# Changing a minibinder against a Corynebacterium DUF3151 protein

The target is a DUF3151 domain-containing protein from Corynebacterium.

Target sequence: MEFKDMMAPPPVQLPDDPAAGKDLLNDDTALTHPDSPSVWAARARRELDGGDVLVAYAYARTGYHRSLDRLRANGWKGWGPVPYSHEPNRGVLESIAMLALTSQAIGDNAEYDRCRQMLSDADPAAAEKLL

Starting binder: QSREERAEDELYDFIFDFLLAELKDLSEEEIKELSRDMAEAFIDLFFKHPDIEYLVEAIGRVFKGYGASDLSDDDKEVIRKIAEKYQ

Folding the sequences together gives this model.
Amino acid sequence: MEFKDMMAPPPVQLPDDPAAGKDLLNDDTALTHPDSPSVWAARARRELDGGDVLVAYAYARTGYHRSLDRLRANGWKGWGPVPYSHEPNRGVLESIAMLALTSQAIGDNAEYDRCRQMLSDADPAAAEKLL
Amino acid sequence: QSREERAEDELYDFIFDFLLAELKDLSEEEIKELSRDMAEAFIDLFFKHPDIEYLVEAIGRVFKGYGASDLSDDDKEVIRKIAEKYQ
Repeated sequence: MEFKDMMAPPPVQLPDDPAAGKDLLNDDTALTHPDSPSVWAARARRELDGGDVLVAYAYARTGYHRSLDRLRANGWKGWGPVPYSHEPNRGVLESIAMLALTSQAIGDNAEYDRCRQMLSDADPAAAEKLL
Repeated sequence: QSREERAEDELYDFIFDFLLAELKDLSEEEIKELSRDMAEAFIDLFFKHPDIEYLVEAIGRVFKGYGASDLSDDDKEVIRKIAEKYQ
């Protein structure tokens, strides 16, 4: 094993999403748990499916920022695995995916490419599944 | 500074002031980042596809999604005047 392999960070294992067990699309859930990446990703998905691209993008940006907050608070150093198989990580990966998809929808291909690469670095199978 | 950049700055000022008053669960720094991201996205789309009433309506829906109040008629007029200035 090369020294570089020993320097790779361990996979991120987030604690439960703040809105775990709640109806993610309920407005009361968003008001009570505005720090939940899962809440904002679900709302972004709903709006994107409904064709309201700018509203979806705004929600995805919020979910993305909350995701970075959670990752950094839990040992993420800007890189390394964030496995989708660990359910509490899923809201974070879904938020990054929603920023990618909504960026693409508004024509910001540079942001799409950045988010796609970030998601792929975190979990390549999740990037394939969620994009 | 380009026309698009000036429009973005004016819309940012409106968004920031509105959200700072309305979103008590976010830090000022989070509100600055969010407001800049929103202004950038809204102005980029507006310059590609000018539609003042869609812009007003979309901003209102986004704000409500964050738990903010409905835009007043005065708030809507501020957004319209910004859009008209740069349309």

All structures and binding effects here are computed, and would need experiments to confirm them.

## Variant 1

Changing glutamate 30 to aspartate, aspartate 37 to lysine and valine 62 to isoleucine is predicted to render the binder less potent. Originally, binder Glu30 and Asp37 form salt bridges with target Arg66 and Arg61 respectively, while binder Val62 rests against target Val55 and Ala58. The variant cannot be placed reliably. Lysine may repel the nearby arginine, but its effect is not isolated.

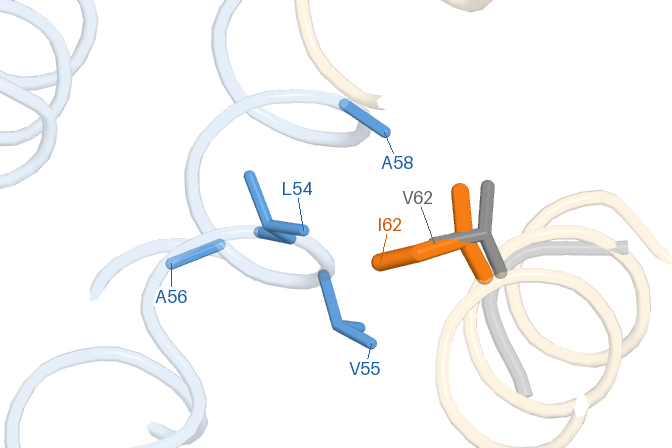
Valine 62 to isoleucine, overlaid on the earlier pose near target Val55 and Ala58, with the old side chain gray, the new orange and target residues blue. The close-ups each come from a single predicted structure, whose polar contacts are dashed; the description keeps to bonds found in a majority of the models.

## Variant 2

Now, when it comes to changing aspartate 37 to isoleucine in the starting binder, predicted binding gets worse. The aspartate pairs with target Arg61 and hydrogen-bonds to target His65. A hydrocarbon side chain can do neither, which may be why no convincing complex emerges.

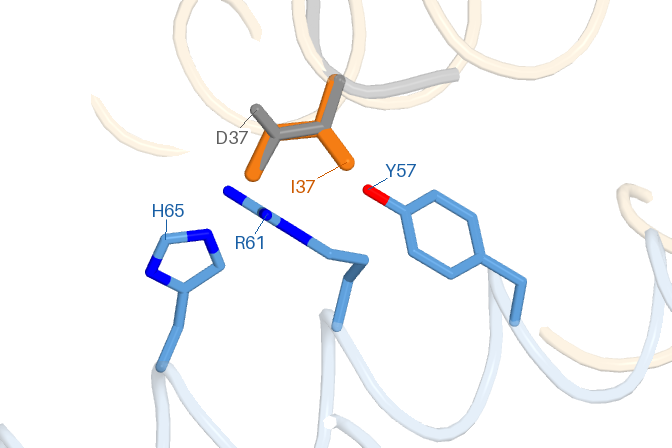
Aspartate 37 to isoleucine, overlaid on the earlier pose near target Tyr57, Arg61 and His65.

## Variant 3

Computed for leucine 26 to tryptophan, aspartate 37 to tyrosine and glycine 65 to tryptophan: weaker binding. Beforehand, binder Leu26 grazes target Arg66, and the backbone of binder Gly65 hydrogen-bonds to target Arg43. The new arrangement is uncertain, but crowding where glycine sat and the lost charge at 37 are plausible causes. The starting binder remains the best design so far.

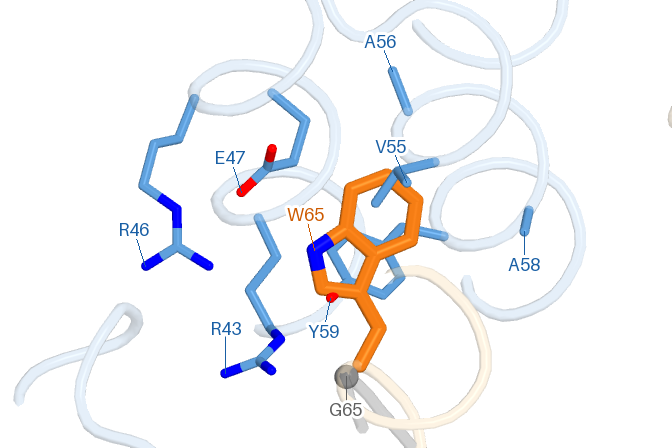
Glycine 65 to tryptophan, overlaid on the earlier pose near target Arg43, Val55 and Tyr59.

## Variant 4

Against the target, changing phenylalanine 18 to lysine and phenylalanine 42 to leucine makes for a better predicted binder. Binder position 18, in helix 1, has no lasting target contact either way, and position 42, in helix 2, gives up its contact with target Leu54.

The binder shifts: its Asp37 replaces its Glu30 as the partner of target Arg66, its Glu40 pairs with target Arg61, and its Ala41 meets target Ala58. This realignment may explain the gain, though neither change can be credited alone. Both are carried forward.

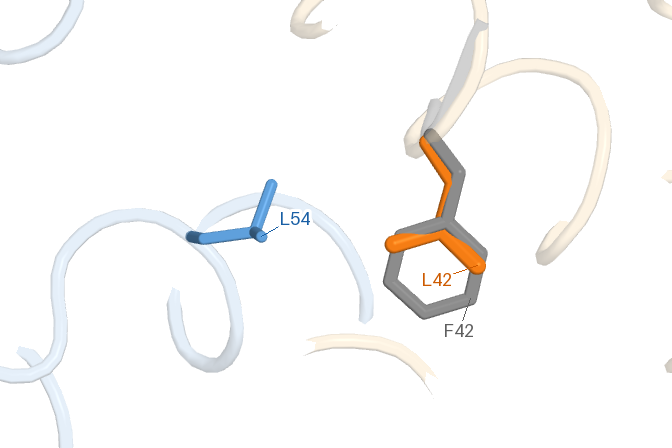
Phenylalanine 42 to leucine near target Leu54, with the old binder overlaid on the new pose.

## Variant 5

The predicted effect of leucine 45 to isoleucine, lysine 48 to isoleucine and aspartate 70 to glutamate, judged against the best design so far, is a large improvement in binding. In helix 2, binder residue 45 goes from touching target Leu54 and Ile106 to touching target Leu54 and Tyr57. Binder Ile48 loses lysine's salt bridge to target Asp108 but still lies against it, and reaches target Ile106. Binder loop residue 70 stays off the interface.

The isoleucines plausibly cover this largely nonpolar patch better, although their contributions are not separated. All three changes are kept.

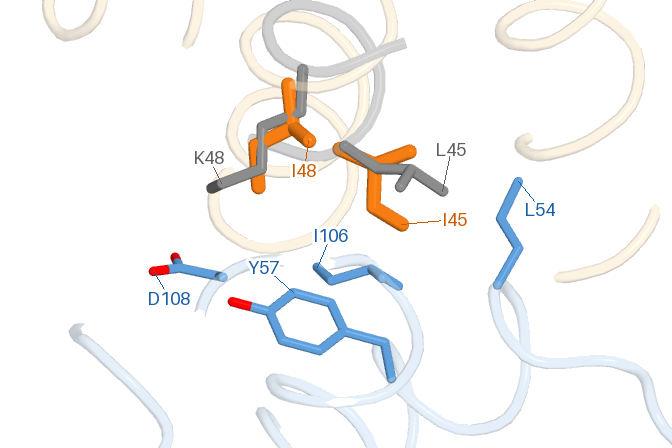
Leucine 45 to isoleucine and lysine 48 to isoleucine, with target Leu54, Tyr57, Ile106 and Asp108.

## Variant 6

Changing serine 69 to glycine renders the binder far more potent in the prediction. Neither residue makes steady contact from this loop, yet binder Glu33 now leans on target Arg66 and binder Asp37 hydrogen-bonds to target Thr62. Local contacts do not explain the gain; glycine's backbone freedom may let the helices settle better. This becomes the best design so far.

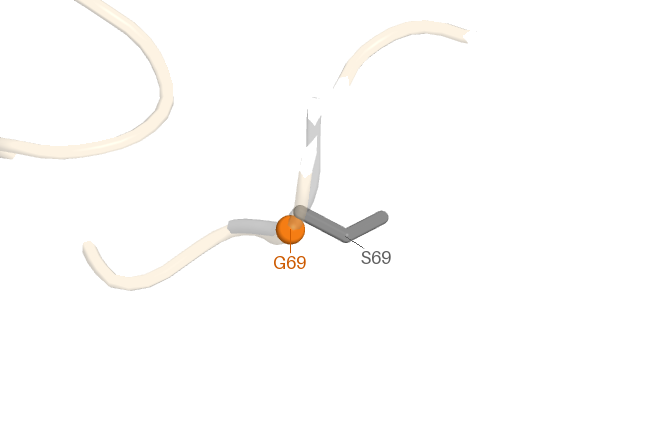
Serine 69 to glycine, with no target residue near enough to draw.

## Variant 7

When it comes to alanine 58 to methionine, modelled binding gets much worse. Both side chains touch target Leu54 from binder helix 3, but the hydrogen bond between binder Asp37 and target Thr62 disappears. The longer methionine may act as a wedge, disturbing contacts farther away.

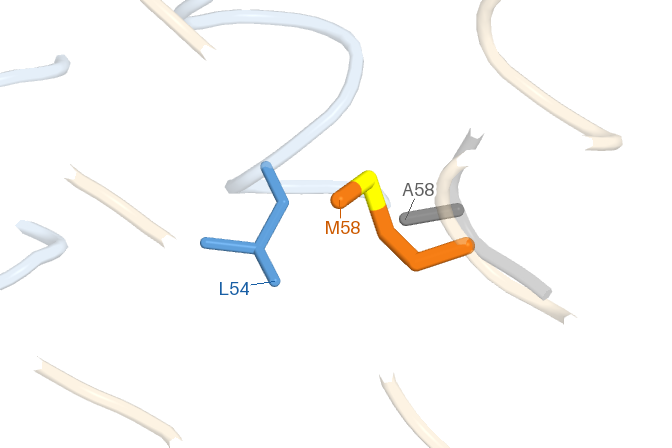
Alanine 58 to methionine beside target Leu54.

## Variant 8

Computed for aspartate 37 to tryptophan, isoleucine 45 to phenylalanine and isoleucine 48 to arginine: much weaker binding. Binder Trp37 lies against target Thr62, His65 and Arg66 without aspartate's hydrogen bond or salt bridge. Binder Phe45 misses target Tyr57, and binder Asp44 loses its pairing with target Arg61. Binder Arg48 gains a salt bridge to target Asp108 and a hydrogen bond to the backbone of target Gly107, apparently too little to compensate.

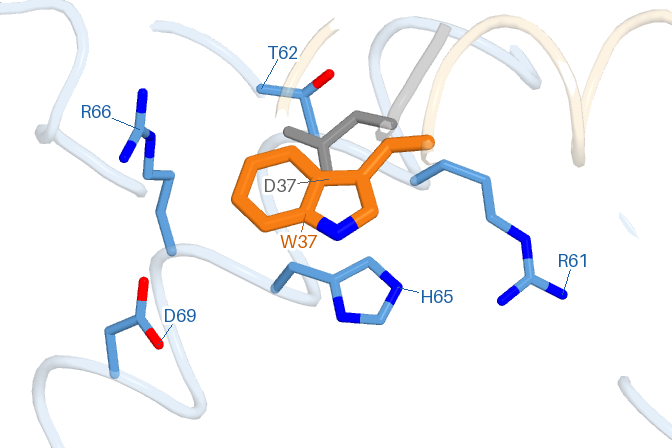
Aspartate 37 to tryptophan, with target Thr62, His65 and Arg66.

## Variant 9

Against the target, changing tyrosine 54 to arginine, valine 62 to histidine and tyrosine 66 to alanine is expected to make for a far worse binder. Along helix 3, binder Tyr54 normally covers target Leu54, binder Val62 meets target Val55 and Ala58, and binder Tyr66 nestles against target Trp40 and Tyr59. No dependable binding position is found, perhaps because so much nonpolar packing is removed at once.

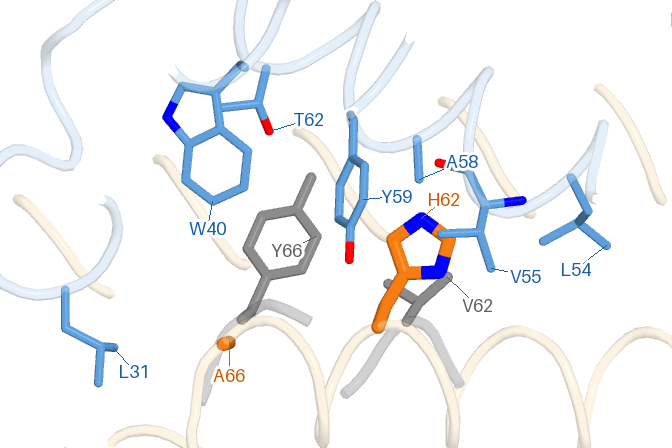
Tyrosine 66 to alanine and valine 62 to histidine, overlaid on the earlier pose near target Trp40, Val55, Ala58 and Tyr59.

## Variant 10

The computed effect of alanine 41 to proline, isoleucine 45 to arginine and alanine 58 to proline, relative to the best design so far, is a large reduction in binding. Binder Ala41 fits against target Tyr57, Ala58 and Arg61, while binder Ile45 and Ala58 both touch target Leu54. The variant's placement is unresolved. The prolines probably distort helices 2 and 3, and arginine would bring charge to a nonpolar patch.

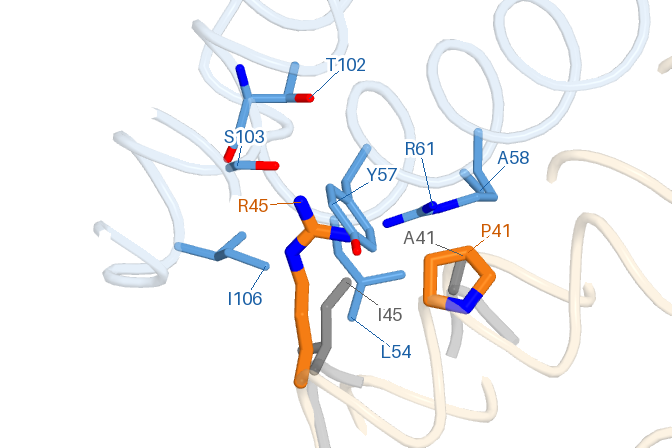
Isoleucine 45 to arginine and alanine 41 to proline, overlaid on the earlier pose near target Leu54, Tyr57, Arg61 and Ile106.

## Variant 11

Changing glutamate 33 to aspartate and leucine 34 to alanine is predicted to render the binder far less potent. From helix 2, binder Glu33 forms a salt bridge with target Arg66, whereas binder Leu34 only brushes target Trp40 and Thr62. Without a trustworthy complex, explanations are tentative: aspartate may be too short, or leucine may support the binder's own fold.

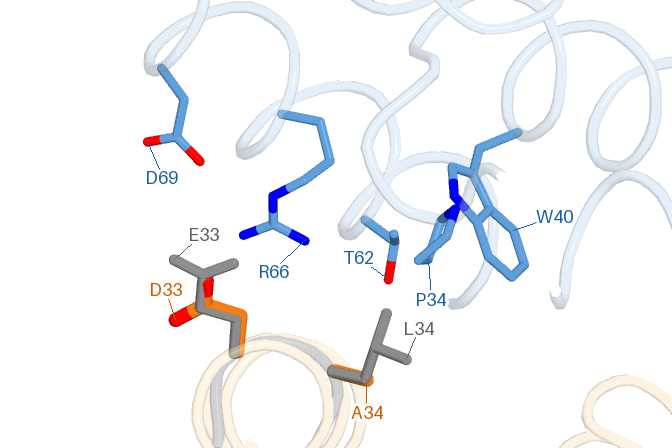
Glutamate 33 to aspartate and leucine 34 to alanine, overlaid on the earlier pose near target Trp40, Thr62 and Arg66.

## Variant 12

Now, with alanine 41 to glycine, isoleucine 45 to leucine and arginine 61 to glutamine, predicted binding stays about where it was. The binder sits differently. Its Gly41 only skims the surface, and its Leu45 keeps target Tyr57 and Ile106 but loses target Leu54. Its Gln61, in helix 3, trades a salt bridge with target Asp52 for packing against target Ala58 and Tyr59 and hydrogen bonding to target Thr62. Gains and losses seem to cancel, and the changes are not kept.

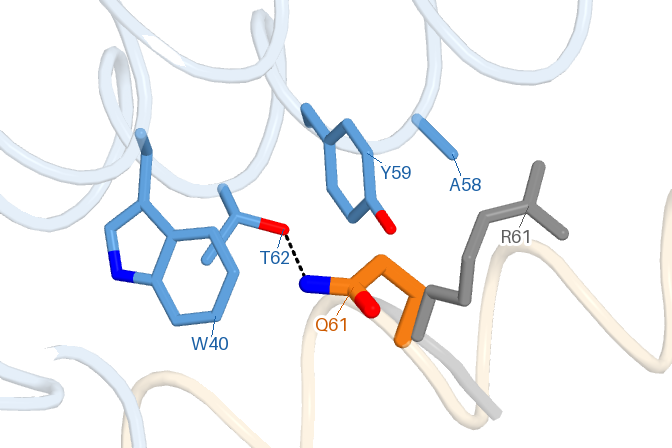
Arginine 61 to glutamine near target Ala58, Tyr59 and Thr62, with the old binder overlaid on the new pose.

## Variant 13

Computed for isoleucine 48 to arginine, alanine 58 to tryptophan and tyrosine 66 to methionine: far weaker binding. The new contacts cannot be established. Methionine lacks the hydroxyl that lets binder Tyr66 hydrogen-bond to target Thr62 and the backbone of target Ala58. Tryptophan may also crowd target Leu54, and arginine may suit target Ile106 less well than isoleucine does.

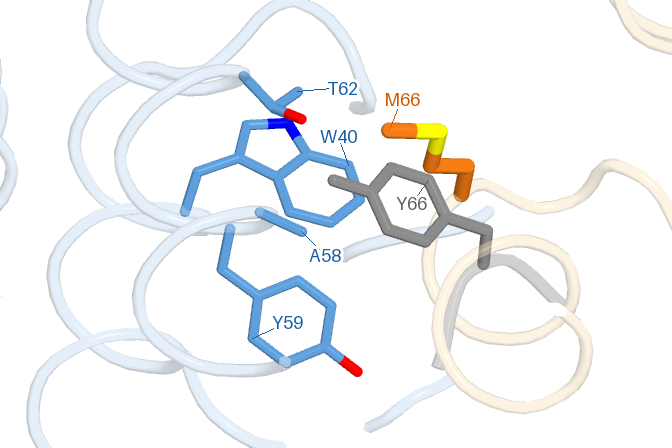
Tyrosine 66 to methionine, with target Trp40, Ala58, Tyr59 and Thr62.

## Variant 14

Against the target, changing glutamate 33 to lysine, glutamate 40 to lysine and isoleucine 48 to lysine makes for a much worse predicted binder. The glutamates pair with target Arg66 and Arg61 respectively, and binder Glu40 also hydrogen-bonds to target His65. Reversing their charges probably turns attraction into repulsion, although the variant finds no clear docking position and the part played by binder Lys48 is unknown.

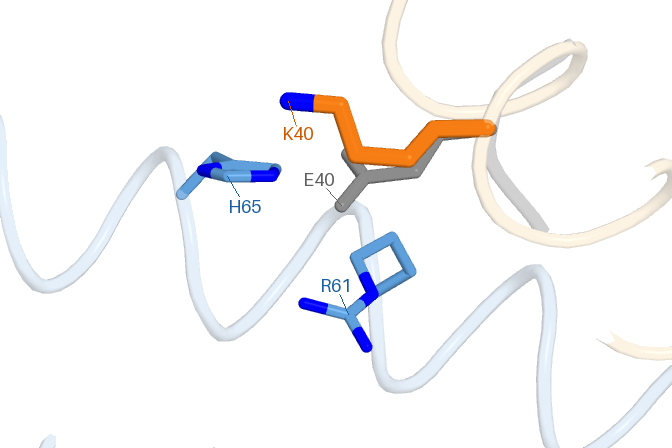
Glutamate 40 to lysine, overlaid on the earlier pose near target Arg61 and His65.

## Variant 15

The modelled effect of aspartate 44 to asparagine on binding, judged against the best design so far, is roughly neutral. This binder helix 2 residue keeps its packing and hydrogen bond with target Tyr57 but loses its salt bridge to target Arg61. The charge seems dispensable, perhaps because binder Glu40 also pairs with that arginine. Aspartate stays.

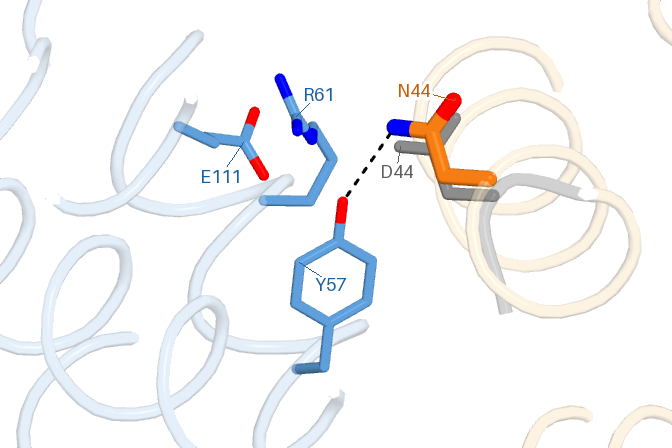
Aspartate 44 to asparagine, with target Tyr57, Arg61 and Glu111.

## Variant 16

Changing isoleucine 45 to leucine is expected to render the binder less potent. Isoleucine touches target Leu54, Tyr57 and Ile106, whereas leucine reaches only target Leu54. The side chains are isomers, so branching probably decides the fit in this pose; variant 12 accommodates leucine alongside other changes and in a different pose.

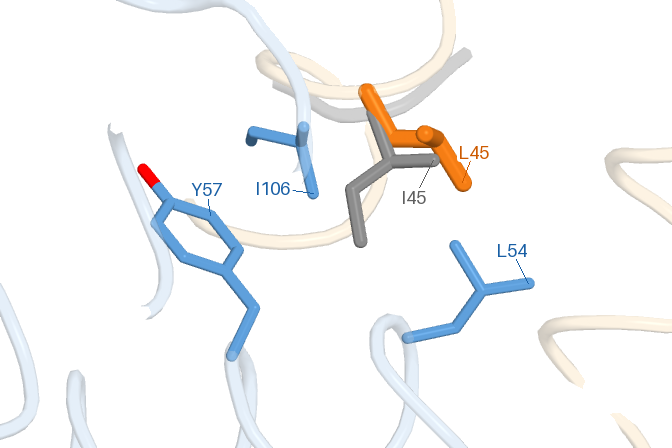
Isoleucine 45 to leucine, with target Leu54, Tyr57 and Ile106.

## Variant 17

When it comes to aspartate 44 to leucine, computed binding gets worse. Leucine still rests against target Tyr57, but loses both the hydrogen bond to it and the salt bridge to target Arg61. Since uncharged asparagine is tolerated here, the hydrogen bond, or polarity generally, is the likelier need.

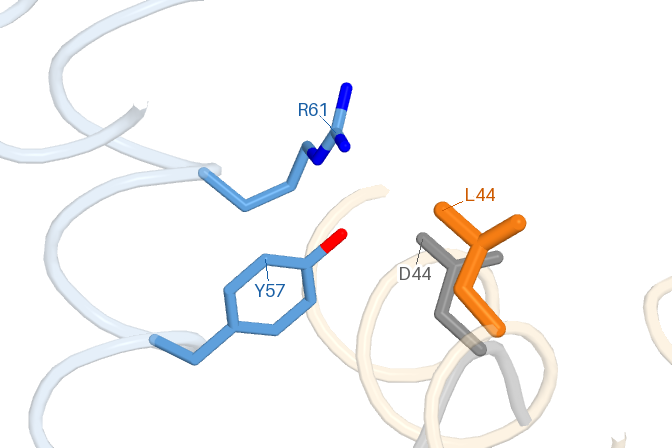
Aspartate 44 to leucine, with target Tyr57 and Arg61.

## The resulting design

Variant 6 is the best overall, with a confidently modelled interface and far better predicted binding than the start. It carries Lys18, Leu42, Ile45, Ile48, Gly69 and Glu70.

Final binder: QSREERAEDELYDFIFDKLLAELKDLSEEEIKELSRDMAEALIDIFFIHPDIEYLVEAIGRVFKGYGAGELSDDDKEVIRKIAEKYQ

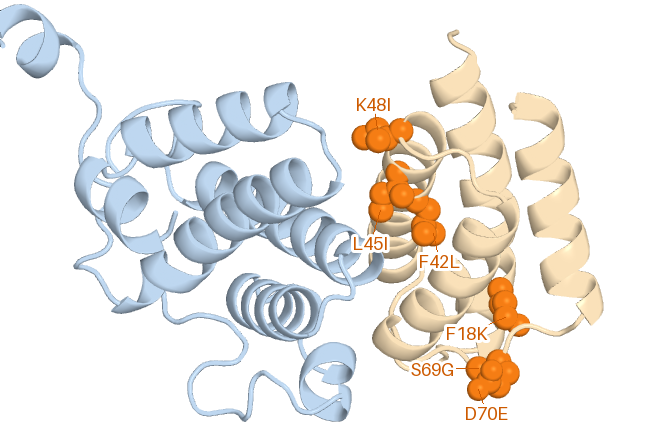
The final complex, with the target pale blue, the binder pale orange and side chains that differ from the start as orange spheres.

## What this target wants from a binder

The predictions favor an acidic stretch on binder helix 2, with Glu33 and Asp37 facing target Arg66 and binder Glu40 facing target Arg61 and His65. Farther along, they favor a hydrogen-bonding side chain at binder position 44 and isoleucine at 45, probably also at 48, over the patch formed by target Leu54, Tyr57 and Ile106.

On binder helix 3, the favored design has a small Ala58, a nonpolar Val62 and an aromatic, hydrogen-bonding Tyr66, though the last two are only changed in combination. Glycine is preferred at binder loop position 69, even without direct contact.

The predictions argue against nonpolar replacements at binder positions 37 and 44 and bulk at 58. Combined changes also suggest avoiding lysines opposite the target's arginines, a large residue at binder position 65 and prolines in the contacting helices.